# Reading a nanobody interface, swap by swap

The starting design is a nanobody that lays all three CDR loops across helices and loops of its target, the plasmid maintenance system killer protein of Terriglobus roseus. All structures and binding effects here come from calculation, not experiment.

Target: MTWARLAINCAAAEQVNLSLTRVALHATVEGVIGSFRHAGLEKFFKSGSKAGIQPAHASRLELQLGVLNAAEGPEDMAVPGWKLHALQGKLRGHYAVSVNGNWRMVFAFDGTDAILVDYSDYH

Starting nanobody: QVKLEESGGGSVQAGGSLRLSCAASGHINLFTVMGWFRQVPGKEREGVARILRVFGVTWYADSVRDRFTISQDNAKNTVYLQMNSLKLEDTAIYYCTLKQGYFYGDWPSYRVWGQGTQVTVSS

Modelled complex:
Amino acid sequence: MTWARLAINCAAAEQVNLSLTRVALHATVEGVIGSFRHAGLEKFFKSGSKAGIQPAHASRLELQLGVLNAAEGPEDMAVPGWKLHALQGKLRGHYAVSVNGNWRMVFAFDGTDAILVDYSDYH
Amino acid sequence: QVKLEESGGGSVQAGGSLRLSCAASGHINLFTVMGWFRQVPGKEREGVARILRVFGVTWYADSVRDRFTISQDNAKNTVYLQMNSLKLEDTAIYYCTLKQGYFYGDWPSYRVWGQGTQVTVSS
């Protein structure tokens, strides 16, 4: 757990230590993206390692993951040029945005948390 | 460390308009969503409208779509909720909220709430 995470976690307790007493009242700690289906993408999100993704996609994936982490529902991913769309069939309830070429980032929501985040070449 | 200052509430007759403001002080990043929830006594808070700061992507609850408009002034870290054609059922405490996400994994996203502002619609 990083210093920033500890300080944010202590914000809900208010007025306990230096970081707690400086954080706004009524702040709550929200989880990060709740789960991934793609291990390489998860490692990229958690550590910045590009080993499990295509390096050429890194800047786009960073932006998409950052927005997804703040999102409260799939509509927040409706950024111009990302081609957000709902998926059908066995992936009903999932959404996709375009990364580059045929590559997509796929995700679902459980309440306000993004889950089952995946990254794949789309045929 | 982020604080929200709300203003603009009050009383209005049905069919009238109000404009709420919410200013954020402190550091906010590109992955920030700001907006409003509202609460009627005895009921759970419900989302009203939100805007993704960097891209201007908006979302509205079905009950307010086409009557309310969320907008932002990024130079002032301020969001506005224009509420038109107000109805009796819009009477509630309106809470400004901010959700901030992170990239690189272990940093939790967090949510901050304003103090709330009363909106009362009378016939």
């Amino acid at each position: 757990m990083t210093w920033a995470r500890l300080a944010i976690n202590c914000a809900a307790a208010e007025q306990v230590n230096l970081s707690l007493t400086r954080v706004a009242l009524h702040a709550t700690v929200e989880g990060v993206i709740g789960s991934f289906r793609h291990a390489g993408l998860e490692k990229f999100f958690k550590s910045g390692s590009k080993a499990g993704i295509q390096p050429a996609h890194a800047s786009r994936l960073e932006l998409q993951l950052g927005v997804l982490n703040a999102a409260e529902g799939p509509e927040d991913m409706a950024v111009p040029g990302w081609k957000l769309h709902a998926l059908q069939g066995k992936l009903r309830g999932h959404y996709a945005v375009s990364v580059n070429g045929n590559w997509r980032m796929v995700f679902a929501f459980d309440g306000t948390d993004a889950i089952l985040v995946d990254y794949s070449d789309y045929h | 460390q982020v604080k929200l200052e709300e203003s603009g509430g009050g009383s209005v007759q049905a069919g009238g308009s109000l404009r709420l403001s919410c200013a954020a002080s402190g550091h906010i990043n590109l992955f920030t969503v700001m907006g409003w929830f509202r609460q009627v006594p005895g009921k759970e808070r419900e989302g009203v409208a939100r805007i993704l700061r960097v891209f201007g992507v908006t979302w509205y609850a079905d009950s307010v779509r086409d009557r309310f408009t969320i907008s932002q002034d990024n130079a002032k870290n301020t969001v506005y909720l224009q509420m038109n054609s107000l109805k009796l059922e819009d009477t509630a405490i309106y809470y400004c909220t901010l959700k901030q996400g992170y990239f690189y994994g272990d940093w939790p996203s967090y949510r901050v709430w304003g103090q709330g502002t009363q909106v009362t619609v009378s016939s």

Numbering runs sequentially along each chain and follows no antibody scheme. Binder F31 in CDR1, with L52 and F55 in CDR2, covers a hydrophobic patch around target V67. Binder R50 forms a salt bridge with target D76, and binder R111 pairs with target E30 and E72. In CDR3, binder Y104 and G105 make backbone hydrogen bonds to target F45.

Every swap is in the binder, and each mutant is compared with the template, the best design so far.

## The acidic patch and the CDR3 tip

What happens with R50->L in CDR2 and Y104->V in CDR3?

Result: Computed binding goes down sharply, and the template stays. The mutant cannot be placed reliably. Leucine cannot replace R50's salt bridge to target D76, and valine offers less surface than tyrosine to target S47 and G48, so either loss could matter.

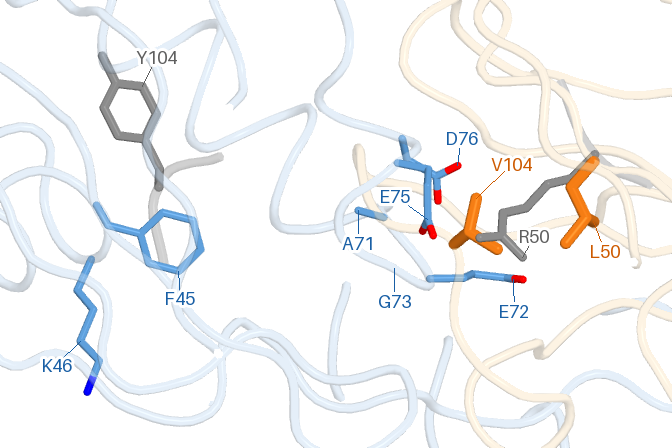
R50->L and Y104->V are laid onto the template's pose near target F45, E72 and D76, with old side chains gray, new ones orange and target residues blue. Throughout, dashed lines are the polar contacts of just the one model drawn; the text follows the consensus of the predictions, so the two can differ.

How about V33->I in CDR1, with F103->I and Y104->F in CDR3?

Result: The mutant outperforms in silico and becomes the template. Binder I33 keeps target A70 and reaches D76. The smaller I103 gives up target F44 but holds F45, E62 and L65, while binder F104 picks up target F44 and E62 and retains its backbone bond. The two neighbors may share this surface more comfortably, though no swap is isolated.

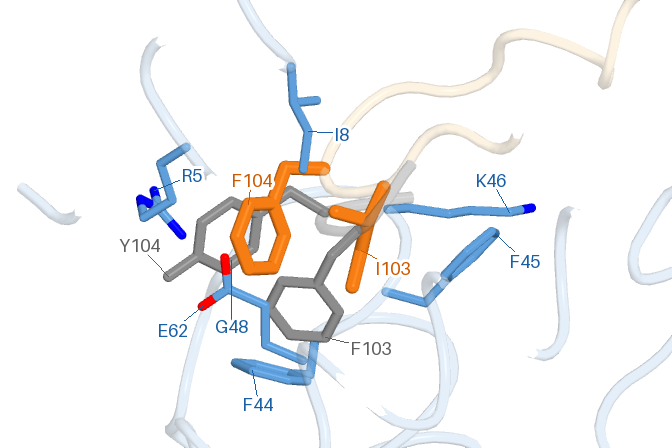
F103->I and Y104->F are shown with target F44, F45, G48 and E62.

What do K99->R, Y110->S and R111->Y do to CDR3?

Result: The predicted effect is negative, so none is kept. In a shifted pose, binder R99 gains salt bridges to target E72 and D76, while S110 grazes target E30 where tyrosine lay against target Q15. Binder Y111 hydrogen-bonds to target E72 but cannot supply arginine's salt bridges. That loss may contribute, as may binder F31 and F55 slipping off target V67.

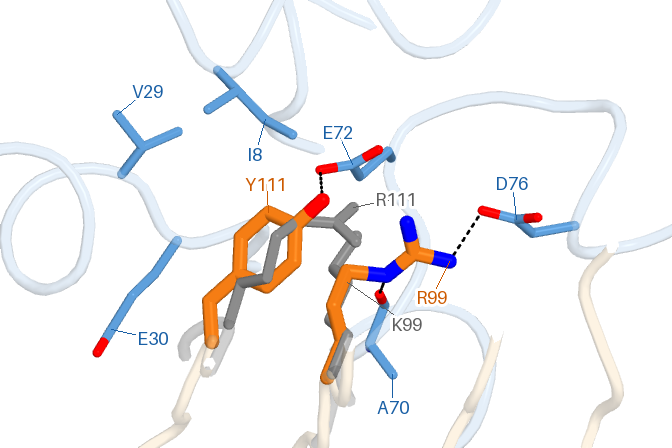
K99->R and R111->Y appear near target E30, E72 and D76, with the old binder laid onto the new pose.

And if K99->R is paired with L30->R in CDR1?

Result: Computed binding is about level, and the template stands. Binder R30 makes a salt bridge to target E62, where leucine only brushed target L63. Binder R99 gains one to target E30 but loses contact with target G31 and A70. The changes may cancel, or both may be small.

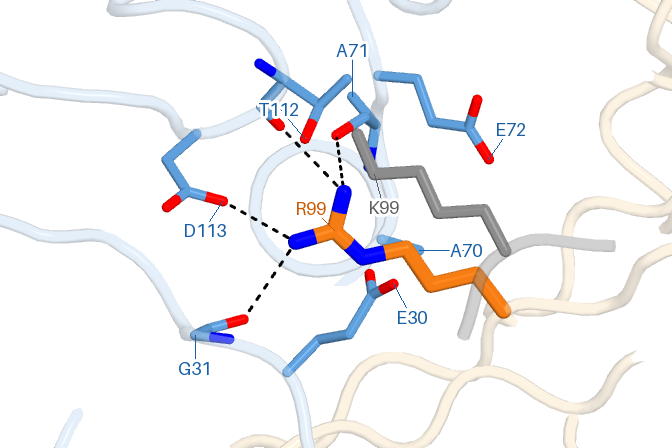
K99->R is shown among target E30, A70, A71, E72 and T112.

## CDR3 along the target's helices

What follows from G101->S and S109->T, both in CDR3?

Result: The pair is favored by the calculation and carried forward. Glycine hardly met the target, whereas S101 rests on target N69 and A70 and hydrogen-bonds to N69. Binder T109 gives up serine's bonds to target E30 and G31, bonds to N69 and leans on V32. The pose shifts, and binder K99 gains a salt bridge to target E72. Small hydroxyl side chains seem to suit this spot, though the credit is shared.

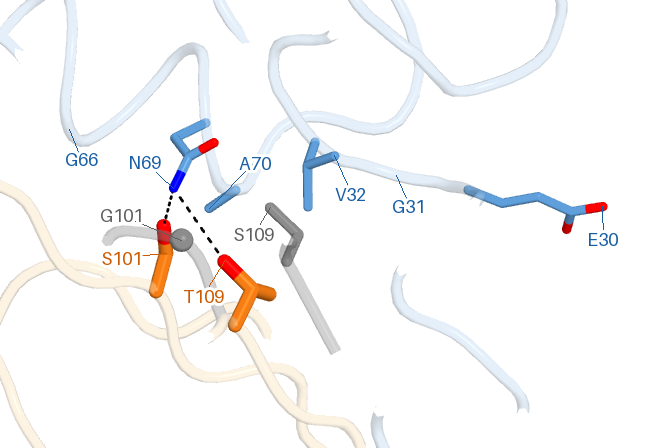
G101->S and S109->T are shown with target V32, N69 and A70.

Where do S101->Q, F104->Q and D106->E take the same loop?

Result: The mutant is far inferior by the score and is dropped. No dependable pose emerges. Glutamine may be too long for serine's place beside target N69, and too polar to replace phenylalanine against target F44. Binder D106 has no consistent contact to lose.

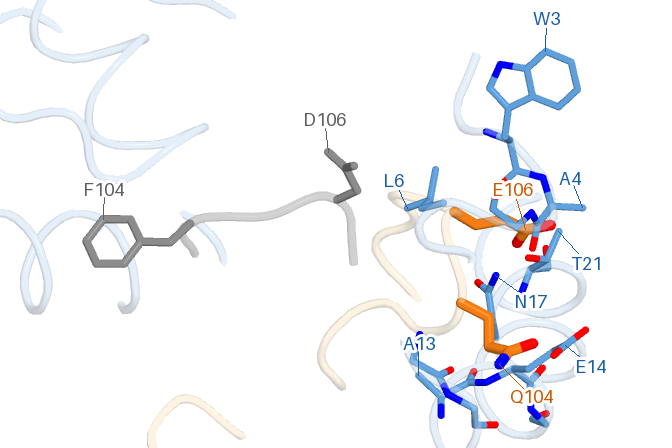
F104->Q and D106->E are laid onto the template's pose, with target R5, E14 and Q15 among the residues drawn.

What does Y110->W in CDR3 do alone?

Result: The predicted effect is roughly neutral, so tyrosine stays. It has no stable partner in the template, and tryptophan merely skims target T28. The larger ring apparently finds little to hold.

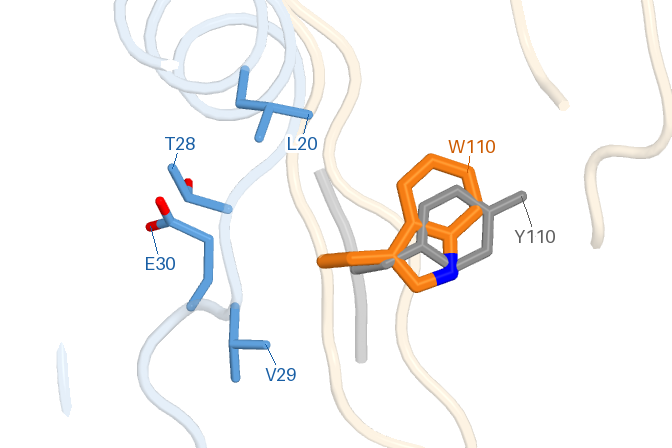
Y110->W is shown near target T28, V29 and E30.

## The hydrophobic patch and its surroundings

How do F31->H in CDR1, F55->Y in CDR2 and Y110->F in CDR3 fare?

Result: Together they underperform in silico and are set aside. Binder H31 keeps target G66 but loses L63 and V67. Binder Y55 keeps target V67 and V79 but loses L63 and W82. Although binder F110 finds target A27, the more polar rings at 31 and 55 probably cover the greasy patch less well.

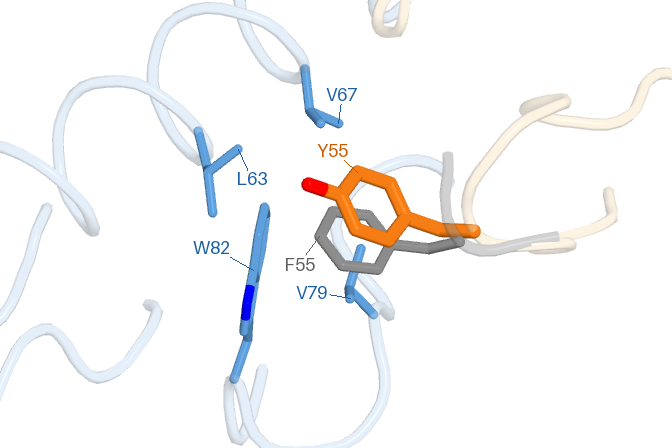
F55->Y is shown with target L63, V67, V79 and W82.

What if the only swap is R50->G in CDR2?

Result: Computed binding goes down steeply, and arginine stays. The salt bridges to target E72 and D76 vanish and the pose shifts. Binder V57 loses target D76 and A78, and binder W59 loses target E75. This suggests that R50 anchors its whole stretch of CDR2.

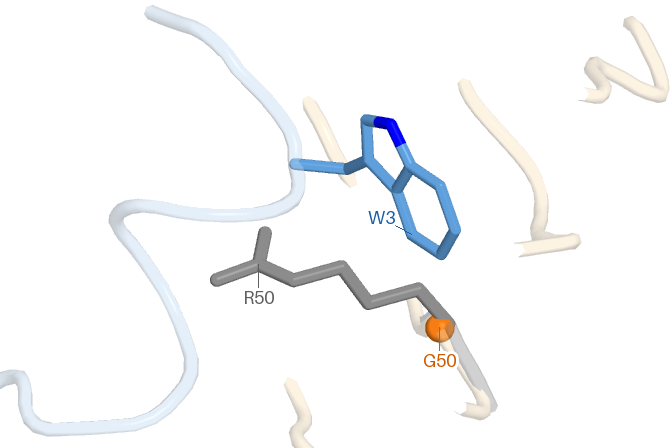
R50->G is shown with target W3, with the old binder laid onto the new pose.

What comes of G105->S in CDR3?

Result: The mutant roughly ties by the score, and glycine is retained. Both residues make the same backbone hydrogen bond with target K46, which plausibly explains why a small side chain matters little.

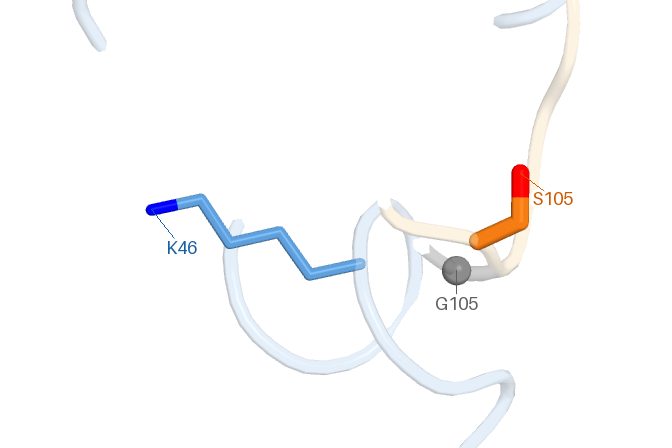
G105->S is shown beside target K46.

Now what about V57->A in CDR2, with G105->D and Y110->P in CDR3?

Result: The calculation strongly disfavors the set, leaving the template unchanged. Alanine loses valine's snug fit against target D76, A78 and V79, and binder D105 loses the bond to target K46. Binder P110 meets target T28, but the pose shifts and neighboring T109 lets go of target V32 and N69. Proline may distort the loop, though any of the three could be responsible.

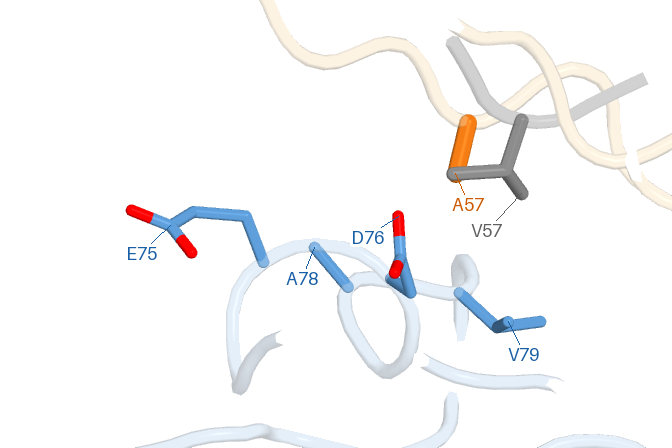
V57->A is shown with target E75, D76, A78 and V79.

What does the charge reversal R50->E do in CDR2?

Result: The predicted effect is strongly negative, and the swap is discarded. There is no trustworthy pose, but glutamate would face the like charges of target E72 and D76. Together with the glycine and leucine mutants, this points to a need for arginine's charge and reach.

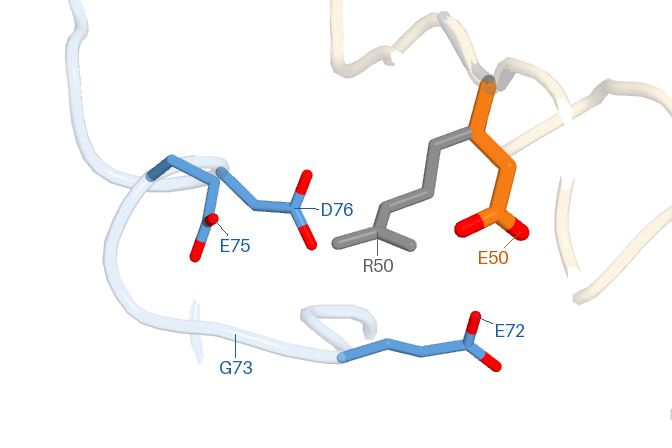
R50->E is laid onto the template's pose near target E72, E75 and D76.

## The helix from target E62 to A70

How does L30->R in CDR1 behave on its own?

Result: Computed binding goes up, making this the template. Binder R30 forms a salt bridge with target E62 and lies against L63, which leucine only grazed. Its charged tip and long stem seem to suit that mixed surface, even though binder F55 loses target W82. The earlier tie included K99->R and used an older template, either of which might have masked the gain.

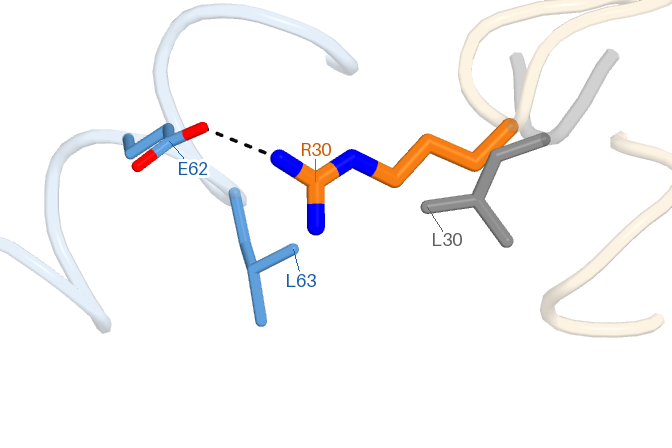
L30->R is shown with target E62 and L63.

What happens when L52->E in CDR2 joins S101->D and Y102->F in CDR3?

Result: The mutant underperforms in silico by a wide margin and is not kept. Without a reliable pose, the reasons are inference. Glutamate would put charge against hydrophobic target V67, and aspartate could not donate serine's hydrogen bond, now made to the backbone of target G66. Binder Y102 bonds to target N69 through its backbone, as phenylalanine also could.

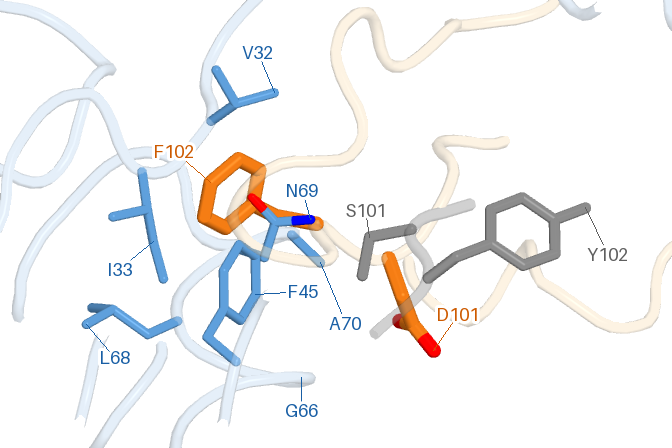
S101->D and Y102->F are laid onto the template's pose near target G66, N69 and A70.

And F31->T in CDR1, with P108->H and T109->Y in CDR3?

Result: This mutant is inferior by the score, so the template holds. Binder T31 loses target L63, and H108 only brushes target N69. Binder Y109 trades threonine's hold on target V32 and N69 for glancing contacts. The pose shifts and binder R30 loses its salt bridge. Too little bulk at 31, or too much at 109, could explain it.

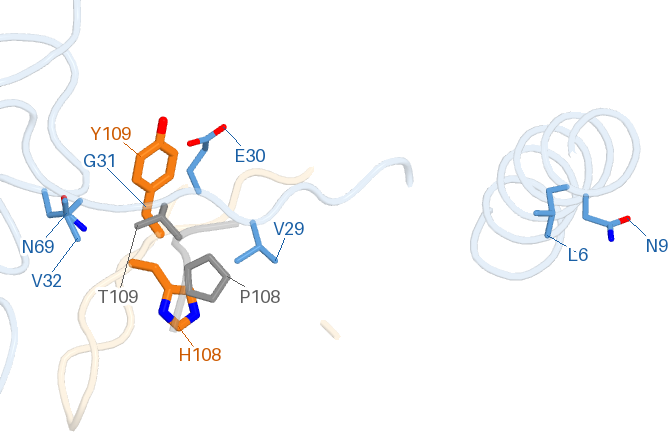
P108->H and T109->Y are shown near target V29, V32 and N69.

## The whole interface

The best design is the template that emerges from L30->R alone. It also carries V33->I, G101->S, F103->I, Y104->F and S109->T, has a confidently modelled interface, and is far superior to the start by the score.

Its sequence: QVKLEESGGGSVQAGGSLRLSCAASGHINRFTIMGWFRQVPGKEREGVARILRVFGVTWYADSVRDRFTISQDNAKNTVYLQMNSLKLEDTAIYYCTLKQSYIFGDWPTYRVWGQGTQVTVSS

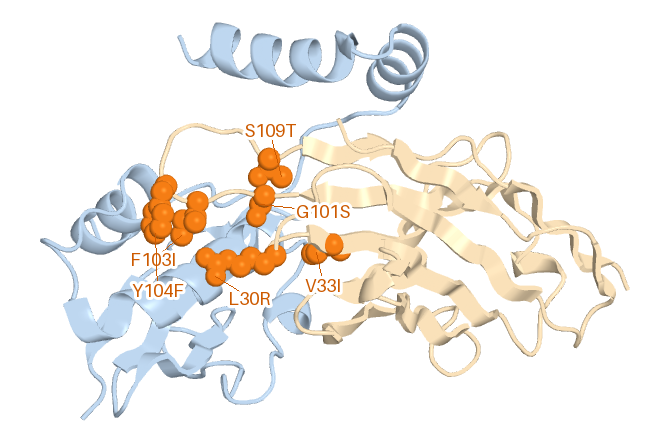
The final complex has the target in pale blue and the binder in pale orange, with side chains that differ from the start as orange spheres.

So what does this target want? The predictions favor long, positive side chains facing its acids. Binder R50 against target E72 and D76 is the clearest case, and binder R30 against target E62 also has support from a lone swap. Binder K99 and R111 serve target E30 and E72, though their evidence comes from combined swaps.

Combined swaps likewise favor hydrophobic cover around target V67 and V79 from binder F31, L52, F55 and V57, with I33 on target A70. In CDR3 they favor nonpolar I103 and F104 near target F44 and F45, and the small hydroxyl residues S101 and T109 beside target N69. Serine at binder 105 and tryptophan at 110 are tolerated without predicted gain.

Above all, the predictions argue against removing or reversing the charge at binder 50. With less certainty about each swap, they also disfavor polar or undersized residues over the hydrophobic patch, and bulky or acidic ones beside target N69.